# Designing a nanobody against HigB

The chemical problem on HigB, an mRNA interferase from Desulfovibrionales, is to cover a largely β-strand surface where aromatic and aliphatic side chains lie beside arginines and lysines. A binder has to bury the greasy parts without leaving the charges stranded. All structures and outcomes here are model predictions, plausible but untested by experiment.

Target sequence: MAGMNVLSRKTLNCYCEKYAEARGNLLAWYDLVSKKRYANHAELKKDFPSADHIGGTRYVFNIKGNNFRLIVWIRFEVGQMYVKWFGTHAEYDKIKAAEVPYDDPCH

Starting nanobody: QVQLQESGGGLVEAGGSLRLSCLGSGLDEDFFAMGWFRQAPGKEREFVASITLRGSGTNYADSVKGRFTISRDNAKNTVYLQMSSLKPEDTAVYYCAGFYDSDDLVWGQGTQVTVSS

Folding the sequences together gives this model.
Amino acid sequence: MAGMNVLSRKTLNCYCEKYAEARGNLLAWYDLVSKKRYANHAELKKDFPSADHIGGTRYVFNIKGNNFRLIVWIRFEVGQMYVKWFGTHAEYDKIKAAEVPYDDPCH
Amino acid sequence: QVQLQESGGGLVEAGGSLRLSCLGSGLDEDFFAMGWFRQAPGKEREFVASITLRGSGTNYADSVKGRFTISRDNAKNTVYLQMSSLKPEDTAVYYCAGFYDSDDLVWGQGTQVTVSS
Repeated sequence: MAGMNVLSRKTLNCYCEKYAEARGNLLAWYDLVSKKRYANHAELKKDFPSADHIGGTRYVFNIKGNNFRLIVWIRFEVGQMYVKWFGTHAEYDKIKAAEVPYDDPCH
Repeated sequence: QVQLQESGGGLVEAGGSLRLSCLGSGLDEDFFAMGWFRQAPGKEREFVASITLRGSGTNYADSVKGRFTISRDNAKNTVYLQMSSLKPEDTAVYYCAGFYDSDDLVWGQGTQVTVSS
């Protein structure tokens, strides 16, 4: 049984280029979630205690301690994660996380 | 009112190829990805492939990597699944799915793919 299906590694690579200091931490997050299936938010919080539900299918993770935020759409029932947004804590404070539009860092 | 309509299913011999299409209508900005799932008789619906509607992100189940290719034509609001080197175990109803910022997934009605030995 594979882990969560993350759309996509290419999106994460582009964020890693933009935020080089978070590369190791972001890829470690990817590695863990792509190898383990989570059935719900409670199971997710066991591995990621700071992960919070922010509305709809949106969840936020702390990456590299409190320095970065990762917003992910998660459909637990079908094992899907979609990377929505990644940025510094300061950038996160300037957006409305529940309303941030789809972004693609590779363009 | 997002609607997804699959087409292109059918009967094909093992080793053969088939191209599925999924036409989306009523899409808006909160509709961020589409994908394919499949369900064989007596089994749970399983992930096959997905693609972002913006950018170039793709993902595949391990069982289809190297054999299936997902692509999109944004001008036609259509996502394709090119299936090659088909095996009898690929036999299933294939569902197009839409990923929307809500609690519910959007599903098509399904298209049967049958791979004969």

Numbering runs sequentially along each chain and follows no antibody scheme. At the start, binder F32 lies against target W73 and Y82, and binder D101 forms a salt bridge with target R58. Framework residues F37, F47 and W107 cover target N5, V78 and Q80. Every change is in the binder, and each mutant is made from and compared with the best design so far, the baseline.

1. F32Y, S56W and D101L together lower the predicted affinity. The model cannot place this mutant reliably, so only the old contacts are known: binder F32 on target aromatics, S56 hydrogen-bonded to target K10, and D101 paired with target R58. Leucine cannot form that salt bridge, but any of the changes could be responsible.

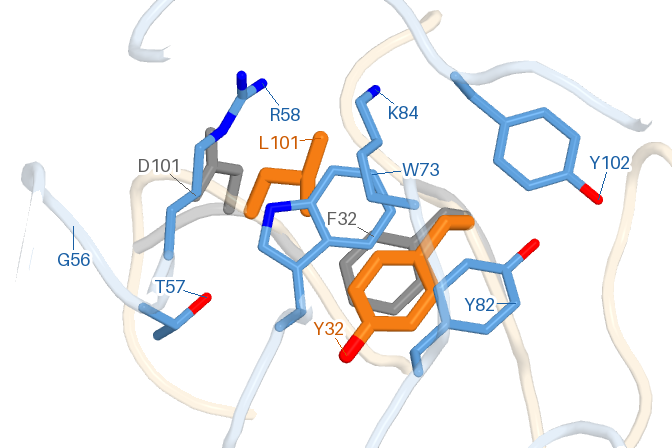
D101L and F32Y overlaid on the baseline pose near target R58, W73 and Y82, with old side chains gray, new ones orange and target residues blue. The close-ups each come from a single predicted structure, whose polar contacts are dashed; the text goes by what most predictions agree on, which may be fewer bonds.

2. With I51G and T58P, the modelled interaction gets weaker. Both CDR2 residues only graze the target around L7, and the mutant's placement is uncertain. Glycine and proline may disturb the loop's shape; lost contacts explain little.

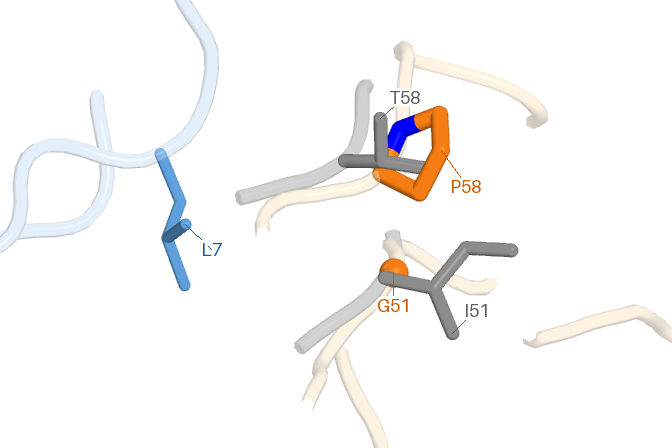
T58P and I51G near target L7.

3. Y100E is computed to be favorable and becomes the baseline. The tyrosine only brushed target R75, while the glutamate forms a backbone hydrogen bond with target W73, and binder D104 loses its backbone bond to R75. CDR3 may be settling differently, though this exchange does not clearly explain the gain.

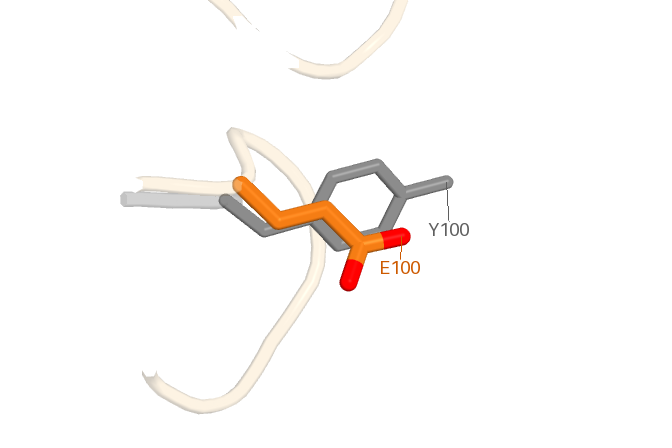
Y100E, with no target residue close enough to be drawn.

4. For F32Y, G57V and D101E, predicted affinity is much lower. No dependable binding mode emerges. In the baseline, binder F32 covers target W73 and Y82, G57 skims target L7 and S8, and D101 pairs with target R58 and K84. Glutamate keeps that charge, so added bulk at 32 or 57 is a possible culprit, though neither is tested alone.

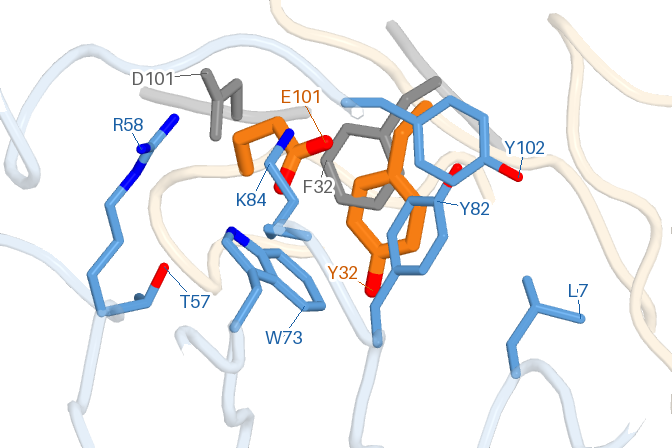
D101E and F32Y overlaid on the baseline pose near target R58, W73, Y82 and K84.

5. D101P is computed to be strongly unfavorable, and the model finds no convincing pose. Proline removes the carboxylate that paired with target R58 and K84 and also constrains the CDR3 backbone. Either effect could account for the loss.

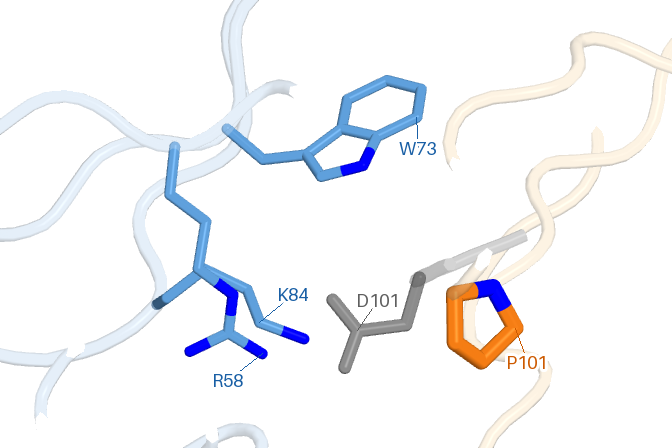
D101P overlaid on the baseline pose near target R58, W73 and K84.

6. With T52I, N59D and S102D, the modelled interaction gets much stronger, and all three are carried forward. Binder I52 keeps the threonine's contact with target L7 and trades target Y82 for Y102, greasy neighbors that should suit isoleucine. Binder D59 keeps the hydrogen bond to the backbone of target V6 and now also rests against that residue, while binder D102 merely brushes target W73. Binder S50 gains contact with target L7. A snugger CDR2 seems likely, but no change can be credited alone.

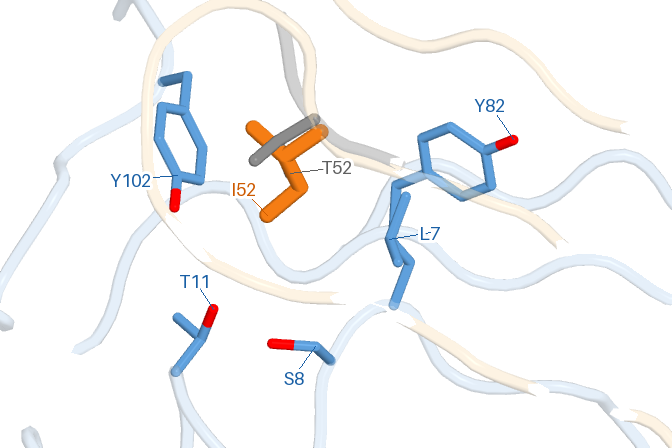
T52I among target L7, S8, T11, Y82 and Y102.

7. L105Q makes the predicted affinity much lower. The leucine sat against target V78, whereas glutamine only skims target R75, E77 and V78. The likely cost is the loss of a hydrophobic contact, with no hydrogen bond in return.

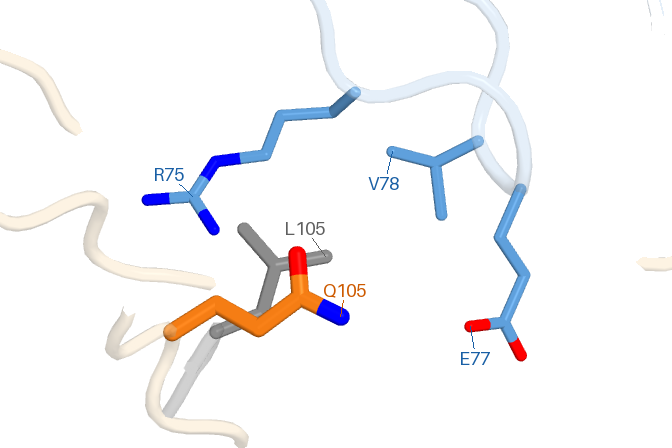
L105Q beside target R75, E77 and V78.

8. R54N, T58S and D101T are computed to be very unfavorable. Binder N54 settles against target Y102, and S58 remains marginal. Binder T101 still touches target W73 but cannot keep the salt bridges to target R58 and K84, and binder S56 lets go of target K10. The missing charge is the most plausible cause.

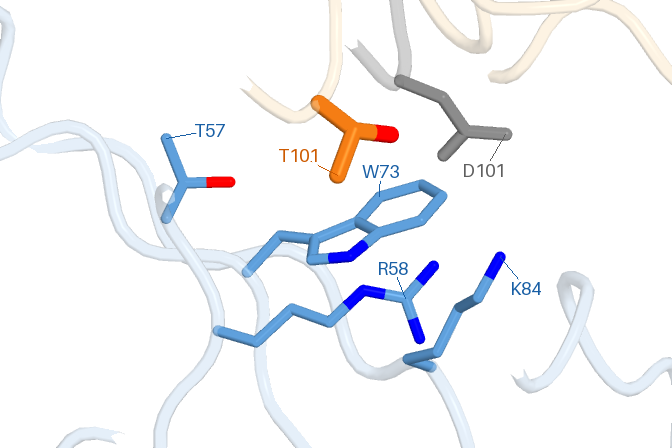
D101T near target T57, R58, W73 and K84.

9. G55K, D104W and L105Q leave the modelled interaction much weaker. The complex is too uncertain to read new contacts from. Binder G55 and D104 had only glancing contacts, while L105 covered target V78. L105Q is costly on its own and may be enough to explain this result.

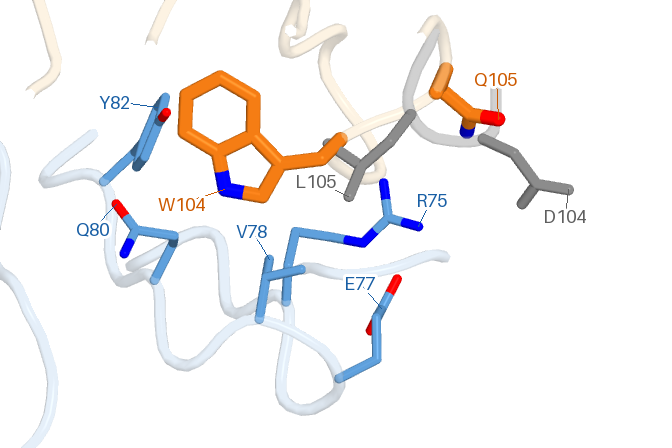
D104W and L105Q overlaid on the baseline pose near target R75, E77 and V78.

10. With S56G, D59N and E100S, predicted affinity is lower. Glycine gives up the serine's hydrogen bond to target K10, binder N59 shifts from target V6 to N5, and S100 has no lasting contact. Binder D103 takes over target R58 from D101, and L105 leaves target V78. The interface seems to shift as a whole.

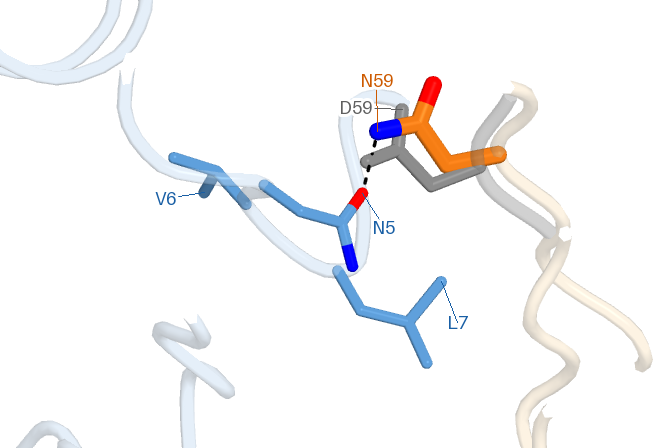
D59N beside target N5, V6 and L7.

11. D101E and L105V are computed to be favorable, and the pair joins the baseline. Binder E101 keeps the salt bridges to target R58 and K84 and adds backbone hydrogen bonds with target T57 and W73. Binder V105 still covers target V78, and binder S56 now hydrogen-bonds to target D104. The longer acid may let CDR3 sit better, though the changes are not separated. Evidently D101E, also present in mutant 4, is not harmful in every setting.

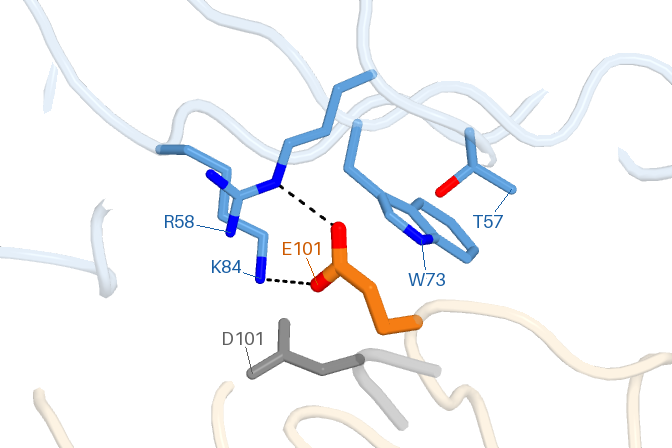
D101E near target T57, R58, W73 and K84.

12. After S56G and G57S, the modelled interaction is far weaker. Binder position 56 loses its hydrogen bonds to target D104, and S57 offers only light contact around target S8 and T11. Binder D59 slips off target V6, and binder K65 comes near the like-charged target R9. The serine at 56 may help hold CDR2 in place.

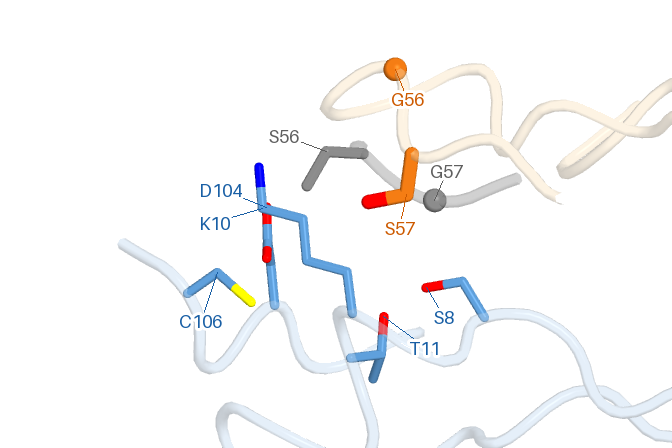
S56G and G57S near target S8, K10, T11 and D104.

13. A33V, G55D and D103S give a much lower predicted affinity. Binder V33 adds target L7 to its contact with Y82, and S103 keeps the backbone bond to target R75. However, binder D55 sits near target D104, and repulsion there may explain why binder S56 loses its bonds to that residue. Binder D104 also loses its salt bridge with target R75.

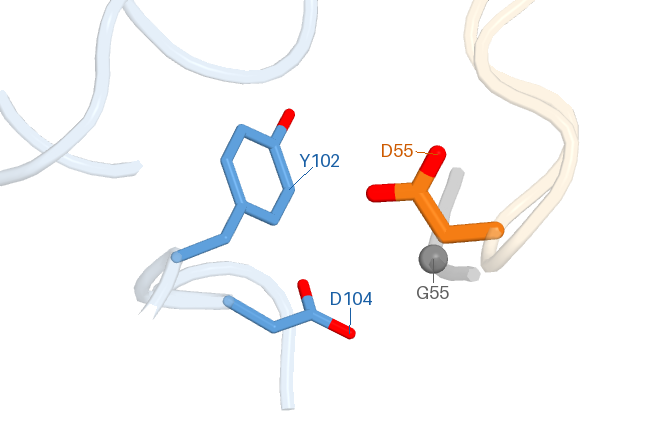
G55D beside target Y102 and D104.

14. F32A, G55D and D103S are computed to be highly unfavorable. Binder A32 still meets target W73 and Y82 but no longer reaches K84. Binder D55 again faces target D104, S103 keeps its backbone bond, and binder F37 and F47 leave target Q80. Both the smaller side chain and the repulsion probably contribute.

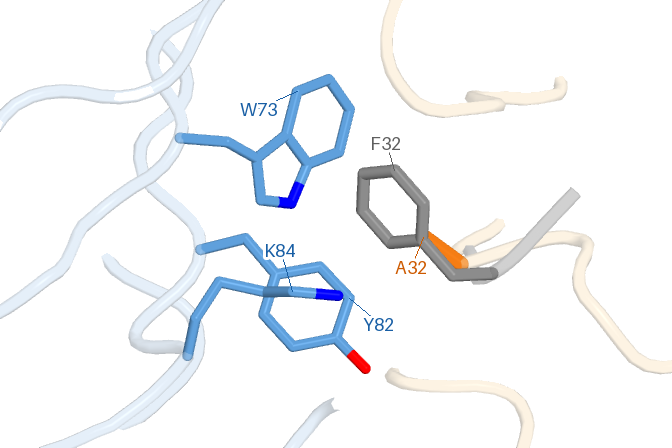
F32A near target W73, Y82 and K84.

15. With F32D, F99L and E100H, the modelled interaction gets much weaker. Binder D32 retains only target W73, and L99 just grazes a surface that phenylalanine covered at target W73, Q80 and Y82. Binder H100 gains a backbone bond with target R75, but binder D104 loses its salt bridge there. Removing both rings probably leaves the target's aromatics poorly covered.

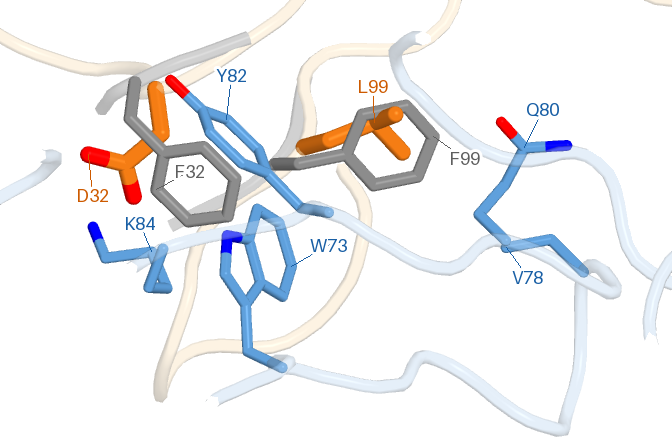
F99L and F32D near target W73, Q80, Y82 and K84.

16. For A33G, I52G and V105T, predicted affinity is far lower. Binder G33 leaves target Y82, G52 loses target Y102 and scarcely reaches L7, and T105 only skims target V78. Binder S56 moves from target D104 toward S8 and T11. Each change removes nonpolar surface, which likely outweighs the new contacts.

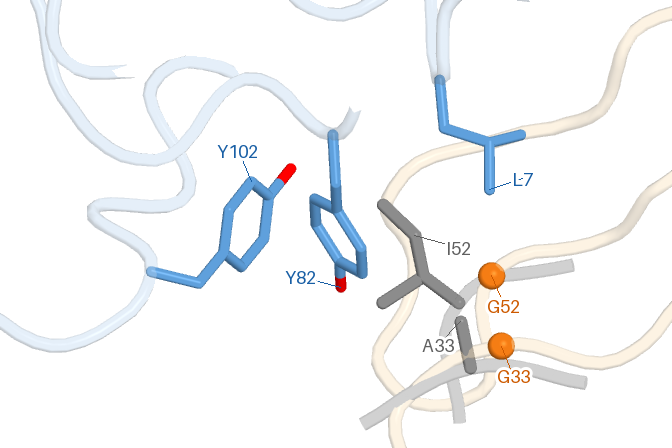
I52G and A33G near target L7, Y82 and Y102.

The best design is mutant 11, which carries T52I, N59D, Y100E, D101E, S102D and L105V. Its predicted affinity is much higher than that of the starting nanobody, and its interface is modelled with confidence.

Final nanobody: QVQLQESGGGLVEAGGSLRLSCLGSGLDEDFFAMGWFRQAPGKEREFVASIILRGSGTDYADSVKGRFTISRDNAKNTVYLQMSSLKPEDTAVYYCAGFEEDDDVVWGQGTQVTVSS

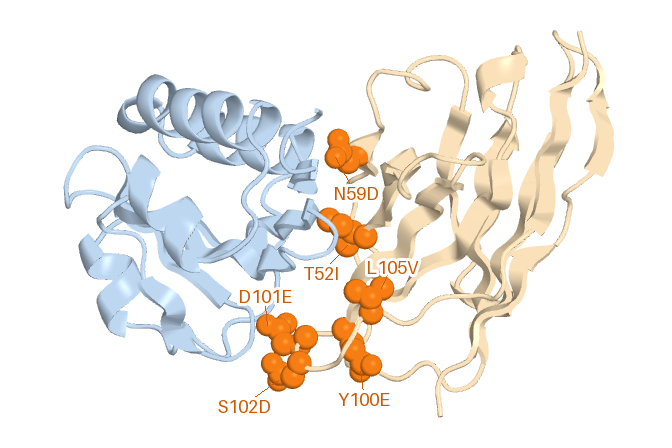
The final complex, with the target pale blue, the binder pale orange and side chains that differ from the start as orange spheres.

The predictions favor hydrophobic cover with carefully placed acids. Binder positions 32 and 99 suit phenylalanine over target W73 and Y82, position 52 an aliphatic side chain against target L7 and Y102, and position 105 leucine or valine on target V78. The framework aromatics at 37, 47 and 107, never varied, complete the cover around target V78 and Q80.

Among polar contacts, the models favor an acid at binder 101 for target R58 and K84, serine at 56 for target D104, and aspartate at 59 for the backbone of target V6. Glutamate is preferred to tyrosine at binder 100, and binder D103 and D104 engage target R75. The predictions argue against a neutral residue at 101, a polar one at 105, an acid at 55, and trimming the hydrophobic contacts. Much of this rests on combined changes; only Y100E, D101P and L105Q are tested singly.